# Tuning an antibody Fv against a PemK/MazF family toxin

The starting design was an antibody Fv that sat across strands and loops of a bacterial PemK/MazF family toxin, part of a type II toxin-antitoxin system. Nothing was measured in a lab: all structures and outcomes were computed.

Target: MTNYKRGDIVIVSFVFSDESGVKQRPAVIISTDAYHRQRQEVIIQAVTSRTDRILTGDYLIRDWKQAKLVSPSVATGIIRTVKRDMIIRKLGTLSNYDLNEIEHKLISIIGLKRSVAK

Starting design: VH: EVQLVESGGGLVQPGGSLRLSCAASGFTFKNYTMNWVRQAPGKGLEWVGEIYTLLGKTTTHYAESVKGRFTISRDDSKNSLYLQMNSLKTEDTAVYYCARNDELPKFGASSTGALDPWGQGTTVTVSS VL: DIVMTQTPLSLSVTPGQPASISCKSSQSLEDEYRSLFLNWVLQKPGQSPQRLIYEASYRDSGVPDRFSGSGSGTDFTLKISRVEAEDVGVYYCMQSKKGKTFGQGTKLEIK

Backbone model:
Amino acid sequence: MTNYKRGDIVIVSFVFSDESGVKQRPAVIISTDAYHRQRQEVIIQAVTSRTDRILTGDYLIRDWKQAKLVSPSVATGIIRTVKRDMIIRKLGTLSNYDLNEIEHKLISIIGLKRSVAK
Amino acid sequence: EVQLVESGGGLVQPGGSLRLSCAASGFTFKNYTMNWVRQAPGKGLEWVGEIYTLLGKTTTHYAESVKGRFTISRDDSKNSLYLQMNSLKTEDTAVYYCARNDELPKFGASSTGALDPWGQGTTVTVSS
Amino acid sequence: DIVMTQTPLSLSVTPGQPASISCKSSQSLEDEYRSLFLNWVLQKPGQSPQRLIYEASYRDSGVPDRFSGSGSGTDFTLKISRVEAEDVGVYYCMQSKKGKTFGQGTKLEIK
């Protein structure tokens, strides 16, 4: 339960808002096991069920049922570093296809060059 | 199943005090924001306040109409929510409900703070 | 503080006819994740309030598909495609973005 890995869909409680109360949101873990072994943090992309508008860096999850999402969902281009303790629970895991597509969107968001074939 | 049961309502004079309780079962109580909502006779619903705990820090927020007079507290070891009402006024007469912020992830979307479930309510009458 | 305004406050409908309830907020109920902090609550006569619709458009379990919610930003609508006798009660919209605030309620009656 506390051993989250890249591609997991998790529920996260967010604290930093001018809104009252605790907001809970699904998110994709995008940080690696090596990162998790040395830190109390994870890096996530927020997930939304709003599919009517796709913004730069967003990815419409193809295999949302396999990932245990209950409706079509978008992995948003909104990236955050959060404490592992802010994760309430794991929901499911992305398919390899969806995770690979999200990685490509992430490269674009950050302005990195595409993968170097070696 | 998930249940919320309020208690402690009754008749009290203006200026008096009363303590309401809400017993929770069927879910991991400490992980949820809990709310009090009231309804004066013949009137609509009015949010009273909320309480949540995150990373060991407990936070409360109140509607302006009750700030300074009402205090929300919780005892996570007893799965219990409390409302301490002081300096009661006749306009505080209402049915008081406890309600839980909804559970993710059965929606597949962000928690929006919808209230589910609601308790049956307990009646507070402030009358001389 | 977010003000919620419902219209109409009362609605008398012939069974089988549609009904529509408007809810407007003084501030956007959408956040940066495009989540919608607008909910609909039904209180049937003599009962506790119960969740009807969450995140503007998702029906609670057991709510018939003749109920539909829509909207974004500050403008939201609840529609009942064919009103039935069991639909009587008071309908509240509720914002949950900043504390919680209910609309005034819309009383639905059968004509």

Binder residues are marked HC (heavy chain) or LC (light chain) and numbered sequentially along each chain, not by an antibody scheme. CDR-L1 lay among target Arg25, Arg50 and Arg80, while CDR-H3 made a backbone hydrogen bond with target Gln24. CDR-H2 rested on target Val15, Gly21 and Val22, and CDR-L3 reached target Ser20 and Lys23. Each step was built on and compared with the current lead, the best design up to that point.

## Step 1: LC Tyr33Phe

LC Tyr33, in CDR-L1, lay against target Arg25, Ala46 and Ile78 and hydrogen-bonded to target Arg80 and, through its backbone, Thr48. Computationally, the binder carrying Tyr33Phe bound comparably to the starting design, which remained the current lead. Both hydrogen bonds disappeared, but the ring also reached target Phe14 and Phe16, perhaps an even trade.

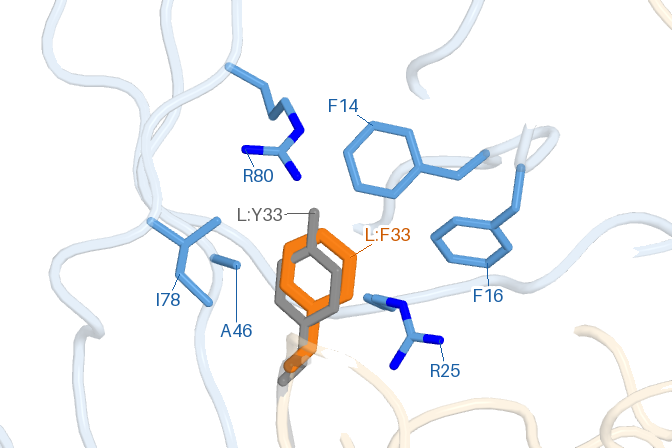
LC Tyr33Phe, with the old side chain gray, the new one orange, and target Phe14, Phe16, Arg25, Ile78 and Arg80 among the residues in blue. Only one of the repeated predictions is pictured each time, with dashes for its possible hydrogen bonds; the text goes by what most predictions agree on, which may be fewer bonds.

## Step 2: LC Asp31His

LC Asp31, also in CDR-L1, formed a salt bridge with target Arg25. For the Asp31His variant, the result was a large loss in predicted binding, and it was discarded. Its position could not be modeled reliably, so the new contacts were unknown. Removing a negative charge beside that arginine was a plausible cause.

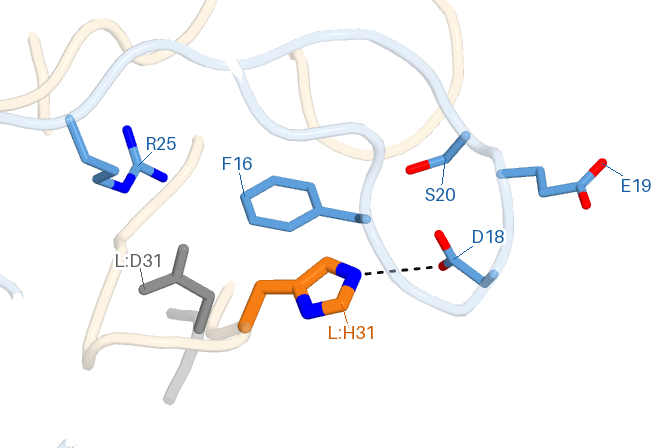
LC Asp31His with target Phe16, Asp18, Glu19, Ser20 and Arg25.

## Step 3: LC Phe37Glu

LC Phe37, in CDR-L1, leaned on target Lys23. The Phe37Glu variant was predicted to bind more strongly and became the current lead. Glutamate kept the lysine contact and added a salt bridge to target Arg25, suggesting that an acid suited this basic patch better than a neutral ring. Neighboring contacts also shifted: the HC Ser111 backbone gained a hydrogen bond to target Arg25, while LC Tyr33 lost touch with target Arg25 and Thr48.

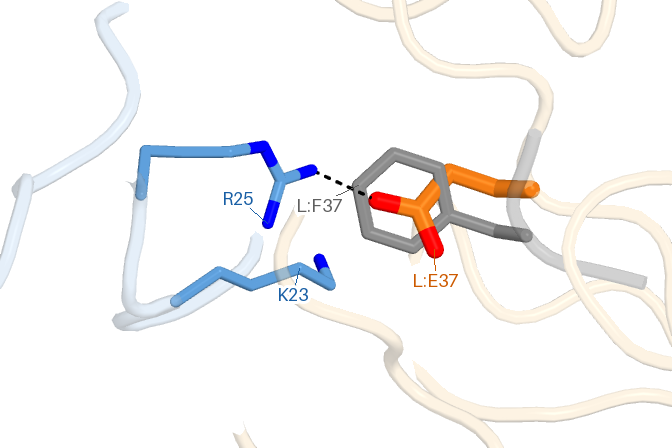
LC Phe37Glu with target Lys23 and Arg25.

## Step 4: LC Glu32Ile and LC Tyr33Phe

In CDR-L1, LC Glu32 touched target Phe16, hydrogen-bonded to Ser17 and paired with Arg80, but sat near the target's negatively charged Asp18. LC Tyr33 contacted target Phe14, Phe16, Ile78 and Arg80. Bearing Glu32Ile and Tyr33Phe, the binder had about the same predicted strength, and the pair was not kept. Isoleucine retained only target Phe16, while phenylalanine gained target Arg25 and Ala46 and lost Arg80. Nonpolar packing and relief from repulsion may have offset the lost polar bonds.

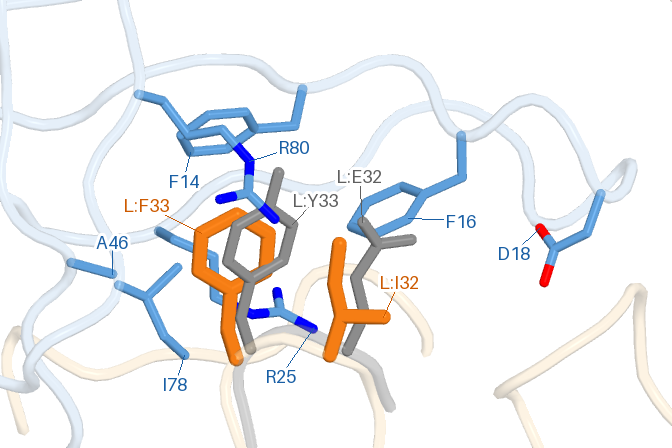
LC Glu32Ile and Tyr33Phe with target Phe14, Phe16, Asp18, Arg25, Ile78 and Arg80.

## Step 5: LC Glu32Leu and LC Arg34Tyr

LC Glu32 still paired with target Arg80. Nearby, LC Arg34 formed a salt bridge with target Asp58 and lay against Leu55 and Ile78, close to the target's positive Arg53. With Glu32Leu and Arg34Tyr, predicted affinity sank below that of the current lead, which stayed in place. Leucine only grazed target Ile78, and tyrosine contacted target Arg50, Leu55, Thr76 and Ile78. Losing both salt bridges probably outweighed the new packing, though neither change was tested alone.

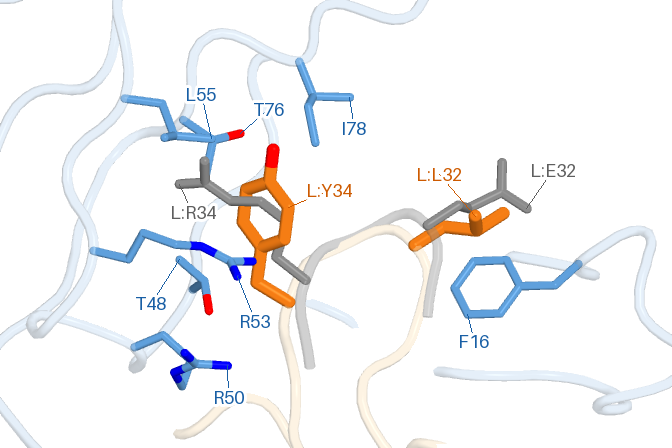
LC Glu32Leu and Arg34Tyr with target Phe16, Arg50, Arg53, Leu55, Thr76 and Ile78.

## Step 6: LC Ser35Asp

LC Ser35, in CDR-L1, hydrogen-bonded to target Arg25. Ser35Asp was a predicted wash and was set aside. Aspartate made a salt bridge with that arginine and a hydrogen bond to target Thr48, but hydrogen bonds from HC Ser111 to target Arg25 and from LC Tyr33 to target Arg80 vanished. With LC Asp31 and Glu37 already beside target Arg25, another acid may have had little to add.

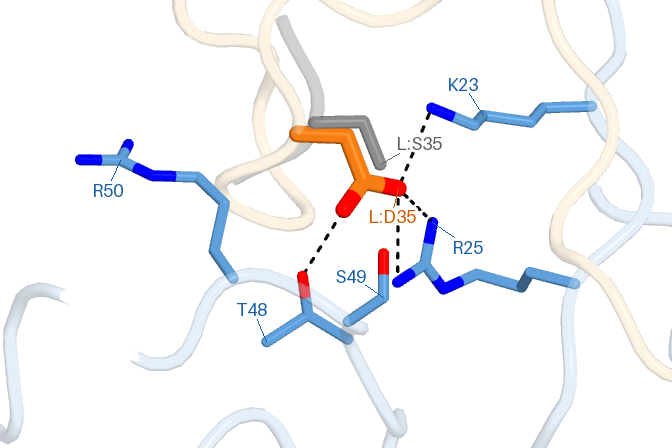
LC Ser35Asp with target Lys23, Arg25, Thr48, Ser49 and Arg50.

## Step 7: HC Glu103His

HC Glu103, in CDR-H3, rested against target Gln24. Computationally, the binder carrying Glu103His bound comparably to the current lead and did not replace it. Histidine found no consistent partner, suggesting that the old contact contributed little.

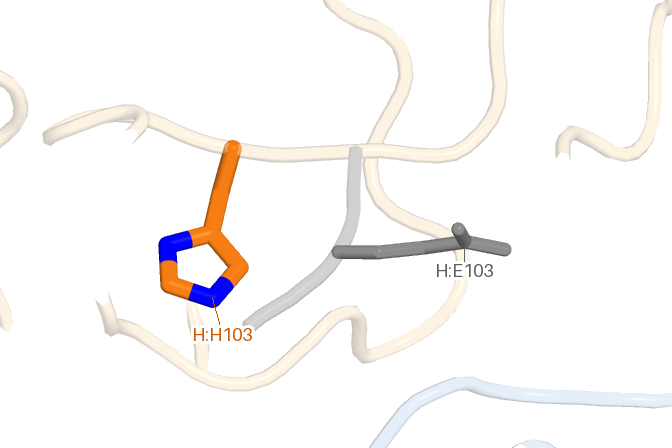
HC Glu103His, with the old binder overlaid on the new pose and no target residue near enough to draw.

## Step 8: HC Tyr52Phe and LC Asp31Ile

HC Tyr52, in CDR-H2, covered target Gly21 and Val22, while LC Asp31 touched target Phe16 and paired with Arg25. For Tyr52Phe with Asp31Ile, the result was a loss in predicted binding, and both were dropped. Phenylalanine kept the ring's contacts, and isoleucine met target Phe16 and Lys23 without a salt bridge. The binder shifted, pairing HC Glu103 with target Lys23 but separating HC Ser111 from target Gln24 and Arg25. As in step 2, the missing acid was a plausible cause, although here it was not isolated.

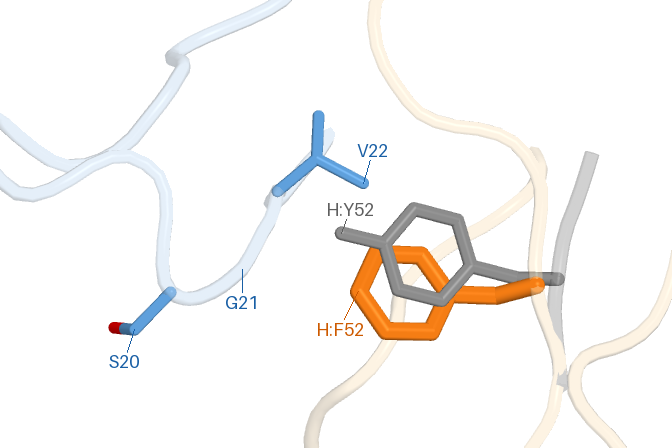
HC Tyr52Phe with target Ser20, Gly21 and Val22, the old binder overlaid on the new pose.

## Step 9: HC Ser111Arg

HC Ser111, in CDR-H3, lay against target Gln24 and hydrogen-bonded through its backbone to target Gln24 and Arg25. The Ser111Arg variant was predicted to bind about as strongly as the current lead and was not adopted. Arginine held no stable contact with the target, so the contacts did not explain this tolerance.

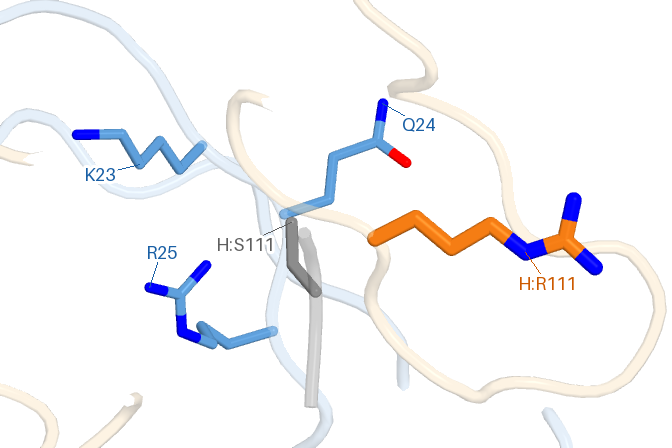
HC Ser111Arg with target Lys23, Gln24 and Arg25.

## Step 10: LC Tyr58Arg and LC Lys97Glu

LC Tyr58, in CDR-L2, hydrogen-bonded to the backbone of target Ser49. LC Lys97, in CDR-L3, bonded through its own backbone to target Ser20 and Lys23. Bearing Tyr58Arg and Lys97Glu, the binder was predicted to bind less strongly, and neither change was kept. Arginine hydrogen-bonded to target Ser71, and glutamate formed a salt bridge with target Lys23. These apparently did not make up for the lost bonds, though either change could have been responsible.

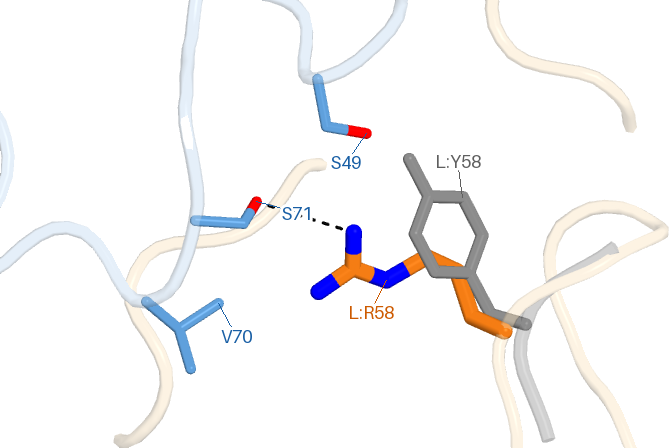
LC Tyr58Arg with target Ser49, Val70 and Ser71.

## Step 11: HC Phe107Tyr and LC Tyr33Phe

HC Phe107, in CDR-H3, only brushed target Val70. LC Tyr33 sat against target Phe14, Phe16, Ile78 and Arg80, hydrogen-bonding to the last. With Phe107Tyr and Tyr33Phe, predicted affinity rose, and this variant became the current lead. HC Tyr107 settled against target Val70, their backbones hydrogen-bonded. LC Phe33 gave up its hydrogen bond but extended its packing to target Arg25 and Ala46. A closer fit at either site may have helped. Tyr33Phe had made little difference in step 1, but Phe107Tyr was never tried alone, so the gain belonged to the pair.

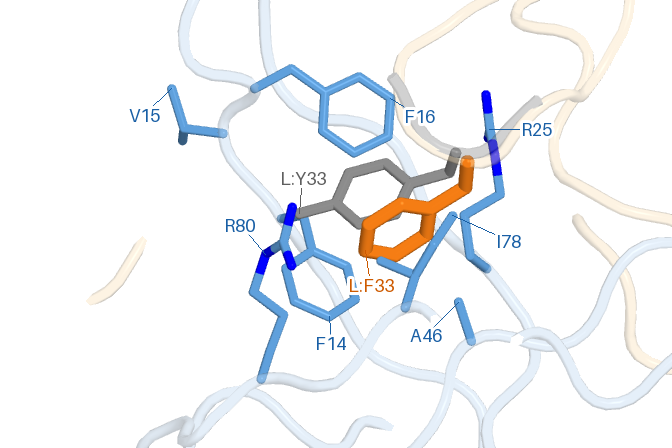
LC Tyr33Phe with target Phe14, Phe16, Arg25, Ala46, Ile78 and Arg80.

## Step 12: LC Leu36Lys

LC Leu36, in CDR-L1, lay along target Arg50. Leu36Lys was a predicted impairment and was rejected. Lysine still touched the arginine but brought like charges together, the likely source of the penalty. Target Arg50 also lost its salt bridge with LC Glu30 and its hydrogen bond with the LC Arg34 backbone.

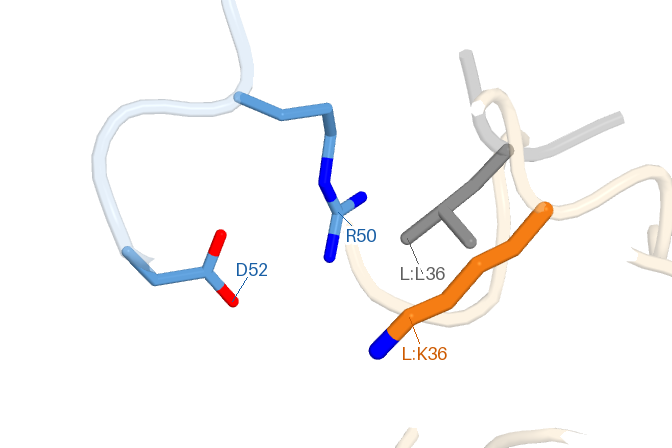
LC Leu36Lys with target Arg50 and Asp52.

## Step 13: HC Leu54Phe

HC Leu54, in CDR-H2, touched target Val22. Computationally, the binder carrying Leu54Phe compared favorably with the current lead and replaced it. The ring kept that contact and also reached target Ser13, Phe14 and Val15, probably burying more of this largely nonpolar surface than leucine could.

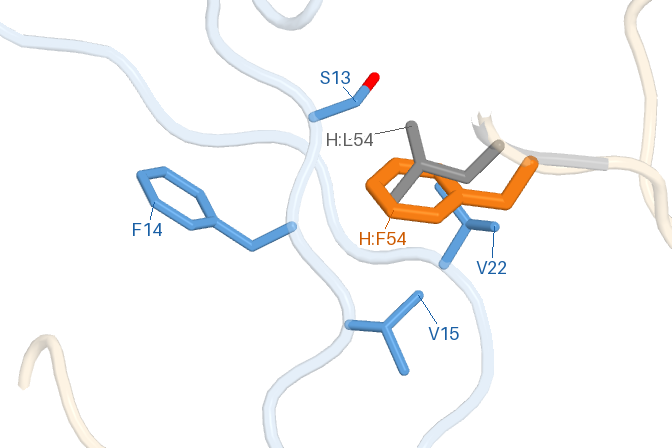
HC Leu54Phe with target Ser13, Phe14, Val15 and Val22.

## Step 14: HC Thr53Glu

HC Thr53, in CDR-H2, made only glancing contact with target Val22. For the Thr53Glu variant, the predicted result was parity with the current lead, so threonine stayed. Glutamate made no lasting contact, suggesting that this position lay at the fringe of the interface.

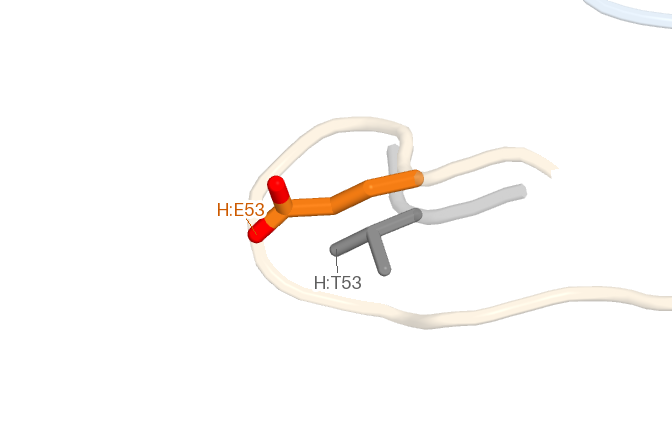
HC Thr53Glu, with no target residue near enough to draw.

## The resulting design

The best design overall came from step 13 and carried LC Phe37Glu, LC Tyr33Phe, HC Phe107Tyr and HC Leu54Phe. It was predicted to bind far better than the starting design, with a confidently modeled interface.

Final design: VH: EVQLVESGGGLVQPGGSLRLSCAASGFTFKNYTMNWVRQAPGKGLEWVGEIYTFLGKTTTHYAESVKGRFTISRDDSKNSLYLQMNSLKTEDTAVYYCARNDELPKYGASSTGALDPWGQGTTVTVSS VL: DIVMTQTPLSLSVTPGQPASISCKSSQSLEDEFRSLELNWVLQKPGQSPQRLIYEASYRDSGVPDRFSGSGSGTDFTLKISRVEAEDVGVYYCMQSKKGKTFGQGTKLEIK

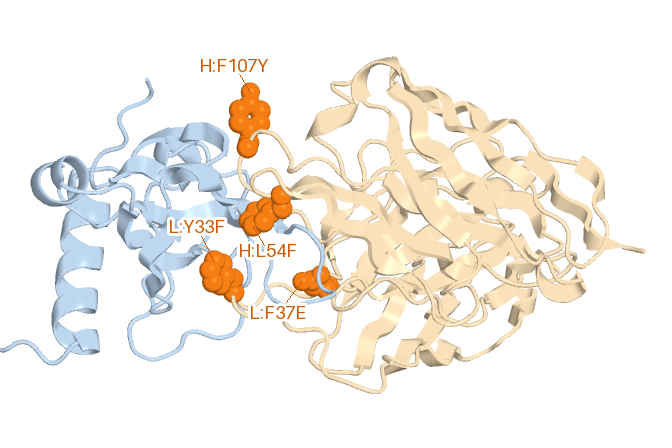
The final complex, with the target pale blue, the binder pale orange and side chains that differ from the start as orange spheres.

## What this target wants from a binder

The predictions favored well-placed acids facing the target's basic residues, especially LC Asp31 and Glu37 around target Arg25 and Lys23. The best design also kept LC Glu30 and the uncharged LC Leu36 against target Arg50, and the positive LC Arg34 opposite target Asp58.

They also favored aromatic rings on nonpolar surfaces. HC Phe54, over target Phe14, Val15 and Val22, was the clearest case. LC Phe33, against target Phe14, Phe16 and Ile78, was favored jointly with HC Tyr107 at target Val70.

The predictions argued against removing the acid at LC 31 or placing a positive charge at LC 36. They also disfavored the paired changes that removed the salt bridges at LC 32 and 34 or replaced LC Tyr58 and Lys97. A new salt bridge did not guarantee a predicted gain, as LC 35 showed, and the changes tried at HC 53, 103 and 111 offered no computed advantage.